Mutating a minibinder against flagellar protein FliS

The target is the flagellar protein FliS.

Target sequence: MSFAHNQAMSAYRTAAAQVPPNVAVVKLYDLAIRSIRLAIVSLGEGKVEDTYIAVNKACQVLRGLTSNLRFSPDNDMADTLKSTYVANMIALHTAFGKPDAARRYAQIAEGLLELRNAWADIAGMPRAKSLLQRSTSNAVRTPL

Starting binder sequence: MSEPERFRRLYERILRMLRRLAEFFADDPIGERARRAIDRLRKNPPTPDDFLSGFDFNEGDRDLARLLFEAVDDA

Co-folded model of the target and the binder:
């Protein structure tokens, strides 16, 4: 039995509750992107179980974002974001086990990163760099 | 960058993501959903307030709280 464990869980809830909503969105995007990056690394190392776990983590984050959307009869933004998150969860699941899974993961992460950086601009947070970018590149080839 | 420009960029990035999804799933119901979402978003563009109030994080959602704490702790 651990008093410290119970105090740690309470501290978690308190700290999470103090994060402004727009900052929370960016942080959750970061977690999803990091999880996809871990899936790419794990896949390259032949660690199938670790790849699956990382993909599931990314989907859990996207599901969390979806579950906490605020729907309004006055606009369709929440419905649009839900459609986006659901489609990305399916794309991640569909990519698992495919020969080009790493390429698909990278494309999904890049798209999420673009959204993350747009939210970051609103939240006053710094933009994060793509793994594909070491310098500014305007290569526009569509991988699909 | 000005505040109106920041919201316009978010709007454009959402549209771009939807277009990529529509192309990737061209012959799939997901692609059709993405195309409908693009049409809806263009017909009723969100205001800055729509973006700022787009999430209502539930304090009682323990799964979200754990994920958010994990997300913040990695920063």
């Amino acid at each position: 039995m651990s008093f410290a464990h119970n105090q740690a869980m309470s501290a978690y809830r308190t700290a999470a509750a103090q994060v402004p909503p727009n900052v929370a969105v960016v942080k959750l995007y970061d977690l999803a992107i990091r999880s996809i990056r871990l899936a790419i690394v794990s896949l390259g190392e032949g660690k199938v179980e670790d790849t699956y776990i990382a993909v599931n983590k990314a989907c859990q984050v996207l599901r969390g974002l979806t579950s906490n959307l605020r729907f309004s009869p006055d606009n369709d933004m929440a419905d649009t974001l839900k459609s986006t998150y659901v489609a990305n969860m399916i794309a991640l699941h569909t990519a698992f086990g495919k020969p080009d899974a790493a390429r698909r993961y990278a494309q999904i992460a890049e798209g999420l990163l673009e959204l993350r950086n747009a939210w970051a601009d609103i939240a006053g947070m710094p933009r994060a760099k793509s793994l594909l970018q070491r310098s500014t590149s305007n290569a526009v080839r569509t991988p699909l | 960058m000005s505040e109106p420009e920041r919201f316009r960029r978010l709007y454009e990035r959402i549209l771009r993501m939807l277009r990529r999804l529509a192309e990737f799933f061209a012959d799939d119901p997901i692609g059709e959903r993405a195309r409908r979402a693009i049409d809806r978003l263009r017909k009723n563009p969100p205001t800055p307030d729509d973006f700022l109030s787009g999430f209502d994080f539930n304090e009682g959602d323990r799964d979200l709280a754990r994920l958010l704490f994990e997300a913040v702790d990695d920063a």

The structures and binding changes described here are predictions from a computational model, not experimental observations.

We begin with F51V, after which the binder is predicted to bind more weakly than the starting design, our initial baseline. F51, in the binder's third helix, rests against target M77, whereas valine touches target W119 instead. The shorter, branched side chain probably fills this space less well than the ring, so F51 stays.

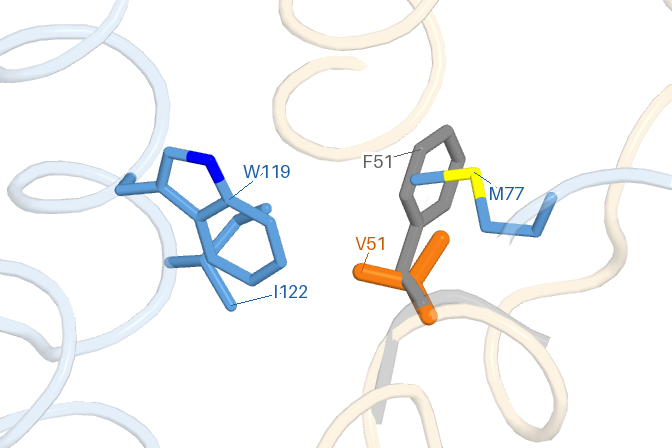
F51V near target M77, W119 and I122, with the old side chain in gray, the new one in orange and target residues in blue. These views use one predicted model apiece and draw its polar contacts as dashes; the discussion ignores those that don't recur across predictions.

R16Q, in the first helix, is modelled as binding-neutral. Arginine forms a salt bridge with target E114, while glutamine only grazes it; elsewhere, binder F25 picks up target A87. That salt bridge seems to contribute little on balance, and the baseline is unchanged.

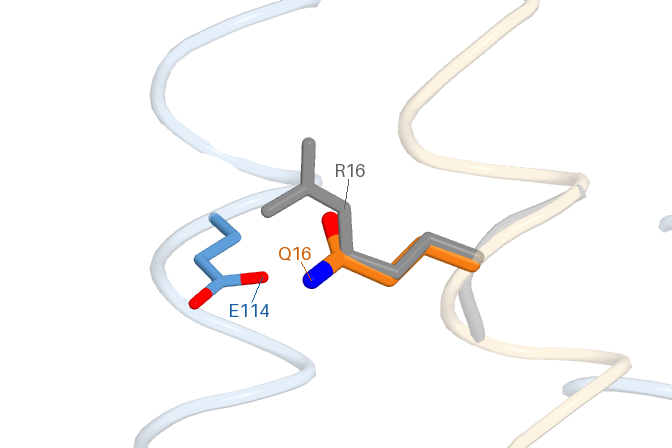
R16Q beside target E114.

The variant carrying F57L and E70L is predicted to engage the target far less strongly than the baseline does. F57, in the loop before the fourth helix, nestles among target P21, A24, V25, L28 and N68. E70, on that helix, lies against target L31 and pairs with target K57. The mutations remove both an aromatic ring and a charge, but the variant cannot be placed reliably, and we cannot apportion the loss. Neither is kept.

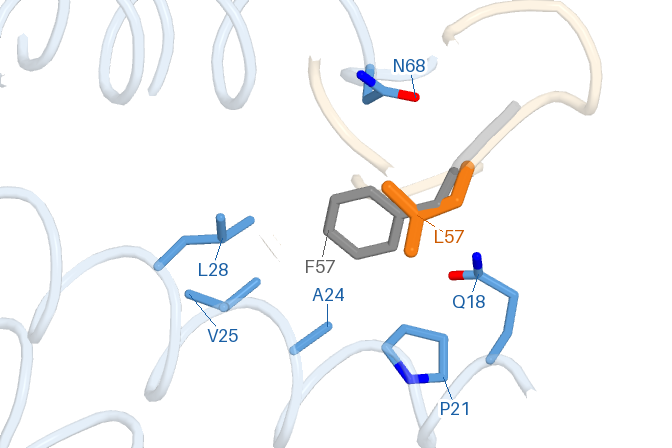
F57L among target P21, A24, V25, L28 and N68.

Following F57V and E70Q, the binder is again expected to bind far more weakly, with no dependable bound structure. Glutamine keeps roughly the shape of glutamate but cannot form a salt bridge, and valine is much smaller than phenylalanine. Together these two steps suggest that the ring, the charge or both matter, and both are retained.

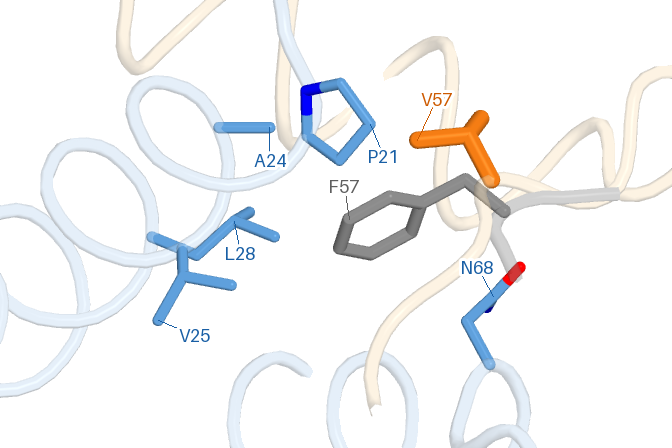
F57V among target P21, A24, V25, L28 and N68.

The combination of L10F, R13G and L67A is a large predicted loss for binding. In the baseline's first helix, L10 meets target A118, W119 and I122, and R13 lies along target E114 and A118. In the fourth, L67 covers target L31 and V61. Phenylalanine could crowd its site, glycine could loosen the helix, and alanine could leave a gap. The modelled complex is too uncertain to distinguish these possibilities, and the set is dropped.

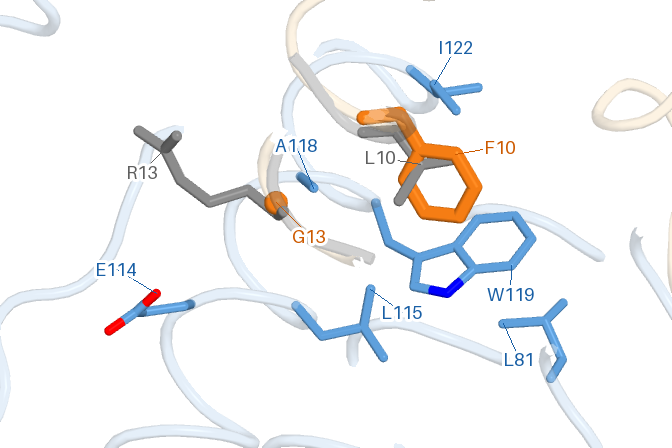
L10F and R13G near target E114, L115, A118, W119 and I122.

The F69Y variant engages the target less strongly than the baseline in the prediction. This fourth-helix ring still lies against target Y12 and A15, and now reaches A11 too. The contacts do not explain the loss, though a partly buried hydroxyl might carry a cost. F69 stays.

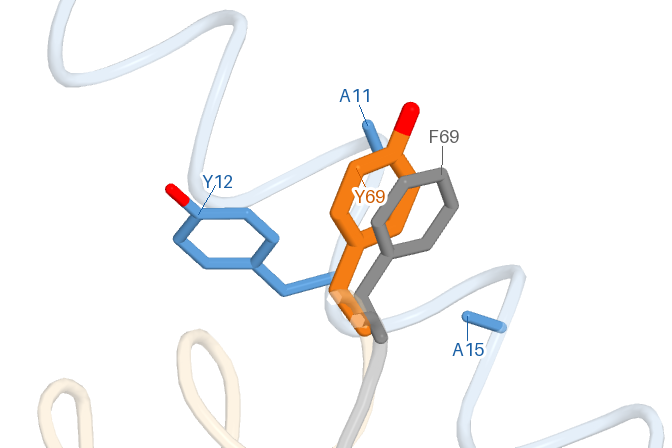
F69Y beside target A11, Y12 and A15.

Following R6K, I14L and S53T, the binder is predicted to bind more strongly. In the first helix, K6 preserves arginine's hydrogen bond to the backbone of target D121 and its packing against D121 and I122. Position 14 shifts from target L115 to T80 and L81. In the third helix, T53 makes a backbone hydrogen bond to target R70, which serine hardly reached. Binder F25 also gains target A87, while binder R33 leaves target S83. Repacking or the new hydrogen bond could account for the gain, but no mutation is isolated. All three enter the baseline.

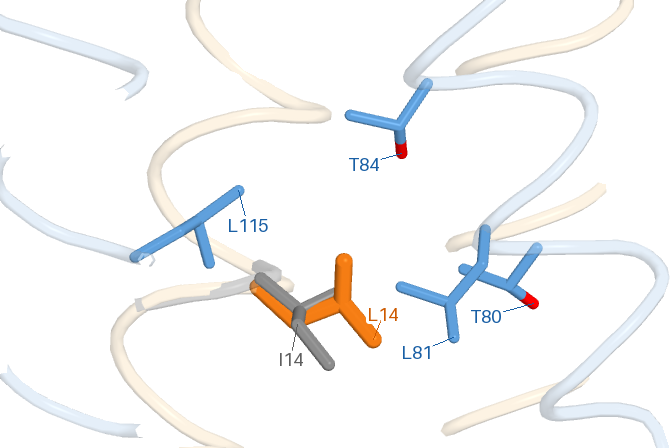
I14L near target T80, L81, T84 and L115.

R13A is a computed gain for binding. The binder's arginine leaned on target E114, whereas alanine only brushes E114, L115 and A118, so added contact is not an obvious explanation. Alanine favors helices and may ease the fit; a close approach between the positive charges of binder R66 and target K57 also disappears in this model. A13 is carried forward.

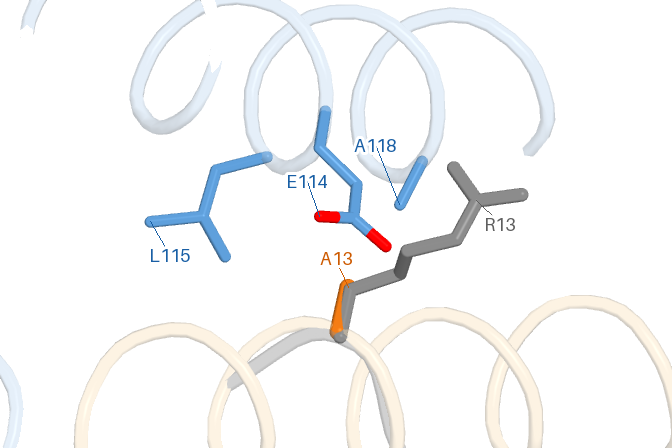
R13A facing target E114, L115 and A118.

The variant with K6W, R20S and F25P, all in the first helix, is expected to engage the target less strongly than the baseline. W6 retains target I122 but gives up the hydrogen bond to D121. S20 finds a hydrogen bond to target Q107, where arginine had only skimmed G111. P25 abandons the ring's packing against target A87, I90 and A91, and proline may also distort the helix. Binder F7 and L10 both lose target I122. These losses apparently outweigh the additions, which include a salt bridge from binder R9 to target D121, and the baseline stands.

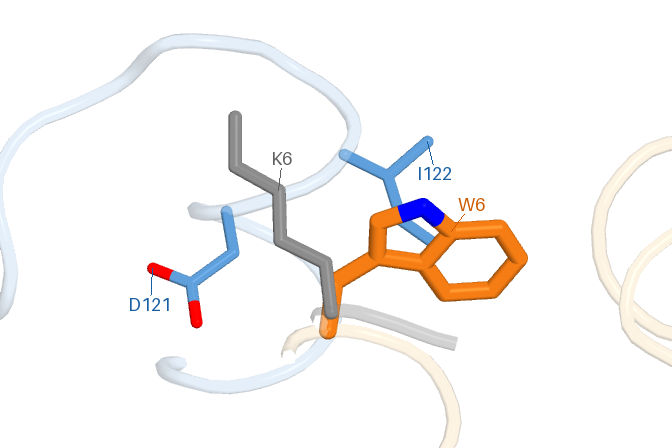
K6W beside target D121 and I122.

Following R20Y alone, predicted binding is weaker. Tyrosine rests against target Q107 and hydrogen-bonds to it, making more direct contact than arginine did. However, binder M17 loses target T84 and binder L18 loses target T80, suggesting that the local gain disturbs neighboring packing. R20 remains.

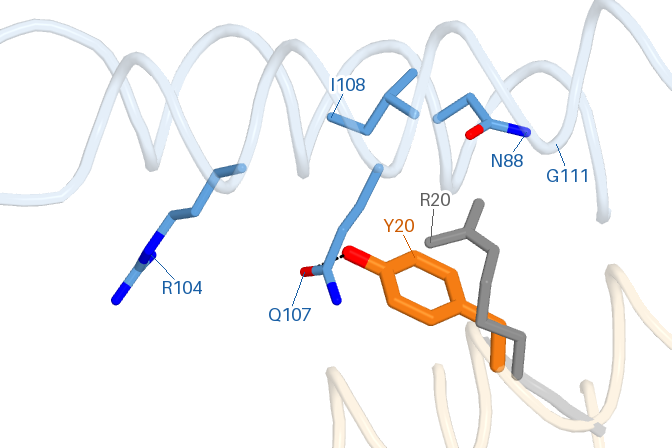
R20Y near target N88, R104, Q107, I108 and G111.

L21K, also in the first helix, is a predicted gain for binding. Leucine sat against target T84 and A87. Lysine runs along A87 and N88 and hydrogen-bonds to N88 and the backbone of L144, the target's last residue. Binder R20 now meets target P143 and L144, and binder F24 meets L144 too. Lysine probably suits this site because its hydrocarbon stem can pack while its amino group reaches polar partners. It joins the baseline.

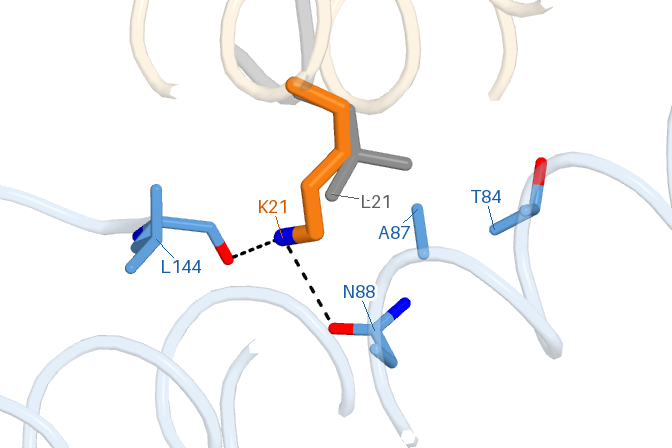
L21K among target T84, A87, N88 and L144.

The variant with D50E and L64T is modelled as engaging the target far less strongly than the baseline. In the third helix, E50 keeps aspartate's hydrogen bond and packing with target N75. In the fourth, T64 trades leucine's packing against target L28, G64 and N68 for a hydrogen bond to N68. Farther away, binder K6 and F7 lose target D121 and I122, respectively. Lost hydrophobic packing at 64 is the likelier cause, although it is not tested alone. Both mutations are discarded.

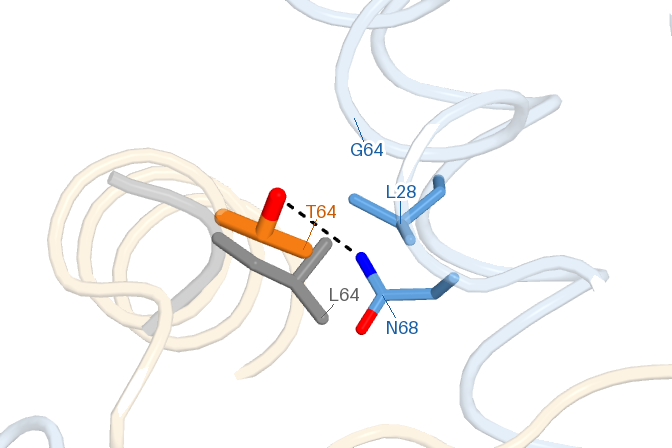
L64T near target L28, G64 and N68.

Following F69R, the binder is predicted to bind far more weakly. Arginine gives up the ring's contacts with target Y12 and A15 and scarcely reaches A16. The binder also shifts on the target, with its K6 and F7 coming away from target D121 and I122. The penalty may reflect this wider rearrangement as much as the local change. F69 is retained.

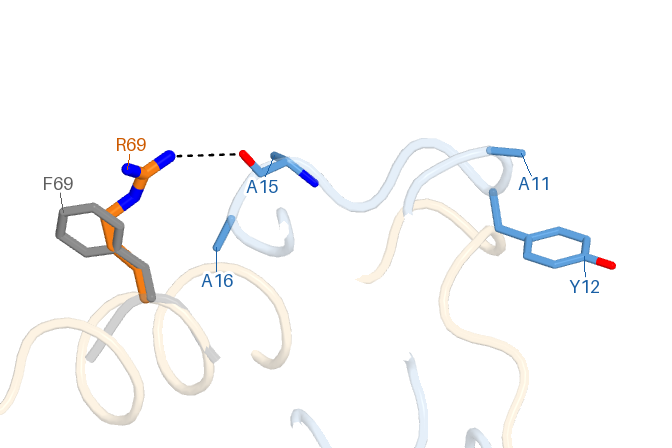
F69R near target A11, Y12, A15 and A16.

M17H together with G54A is a computed gain for binding. In the first helix, H17 keeps methionine's packing against target T84, G111, L112 and L115, and adds hydrogen bonds to N88 and the backbone of G111. In the loop, A54 preserves glycine's backbone hydrogen bond with target R70. Binder K21 also settles against target L144, while binder N44 loses a hydrogen bond to target D74. Histidine's blend of packing and polarity is an appealing explanation, but alanine might help by stiffening the loop. Both are carried forward.

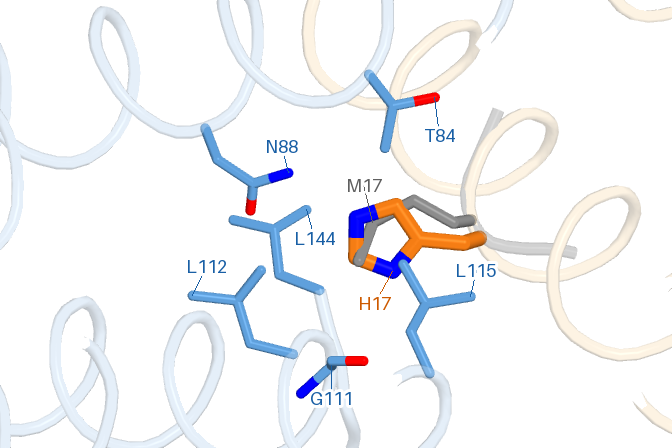
M17H among target T84, N88, G111, L112 and L115.

The variant with R20F, I30T and F69R is expected to engage the target about as strongly as the baseline. F20 lies against target Q107, replacing arginine's salt bridge to E114 and its contacts with P143 and L144; binder K21 and F24 release L144 as well. T30, in the second helix, keeps target A87 and adds I90, while R69 finds no lasting partner. The changes may offset one another, but the contacts do not show how. None is adopted.

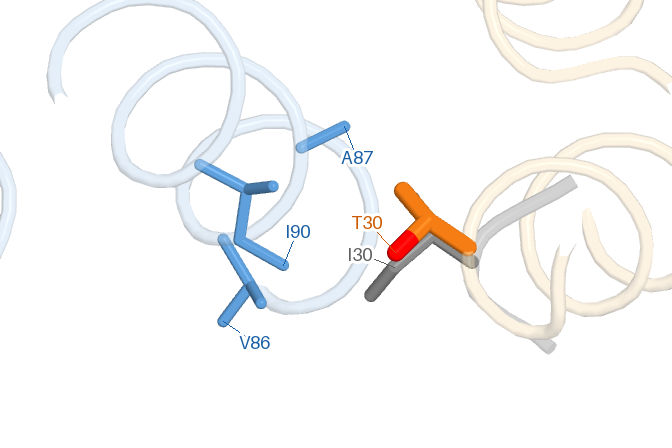
I30T beside target V86, A87 and I90.

Following F69R alone on this baseline, the binder is predicted to bind about as strongly as before, and the mutation is not kept. Packing against target Y12 and A15 is lost again, but without the earlier large penalty. The two backgrounds differ only by M17H and G54A, so that pair may hold the binder well enough to make the ring dispensable.

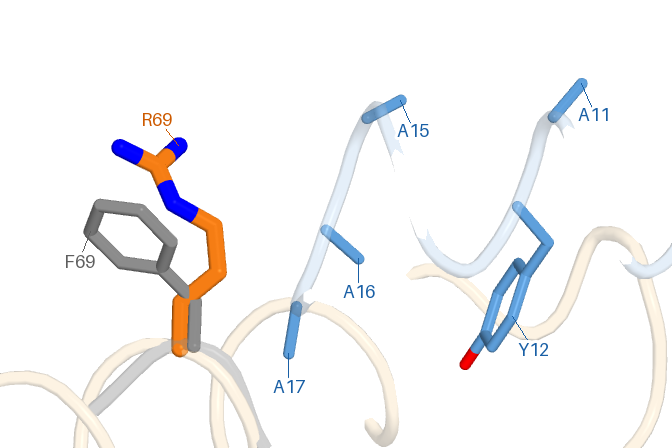
F69R near target A11, Y12, A15, A16 and A17.

The best design carries R6K, R13A, I14L, M17H, L21K, S53T and G54A. It is predicted to bind far more strongly than the starting design, through a confidently modelled interface.

Final binder sequence: MSEPEKFRRLYEALLRHLRRKAEFFADDPIGERARRAIDRLRKNPPTPDDFLTAFDFNEGDRDLARLLFEAVDDA

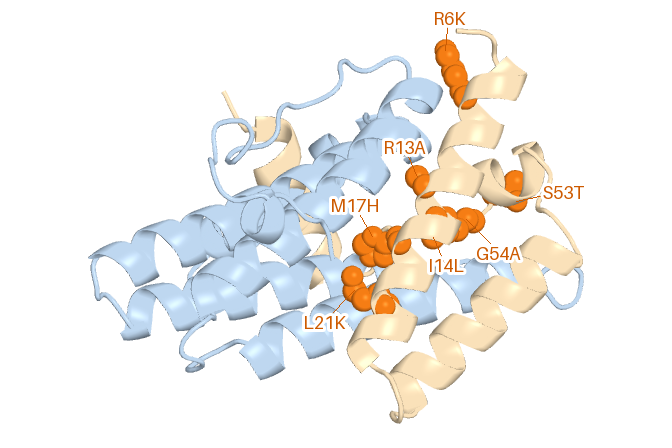
The final complex, with the target in pale blue, the binder in pale orange and side chains that differ from the start as orange spheres.

Against FliS, the predictions favor broad hydrophobic packing supplemented by well-placed polar groups. On the binder's first helix, that means leucines at 10 and 14, a small alanine at 13, and histidine at 17 and lysine at 21, which both pack and hydrogen-bond to target N88. Of the adopted mutations, only R13A and L21K are shown to help individually. Binder K6 holds the backbone of target D121, and binder F25 covers target A87, I90 and A91.

Farther along the binder, the predictions favor keeping bulky nonpolar residues at F51, F57, L64 and L67, and the acidic E70 opposite target K57, though only F51 is tested alone. Binder F55 and L68 also pack extensively, and the loop backbone bonds to target N68 and R70, but their importance is inferred from structure only. The models argue against shrinking the hydrophobic side chains, putting glycine or proline in the first helix, or using tyrosine at 20 or 69. Phenylalanine is the safer choice at 69, although its value depends on the background. Above all, they favor new hydrogen bonds where the surrounding packing largely survives.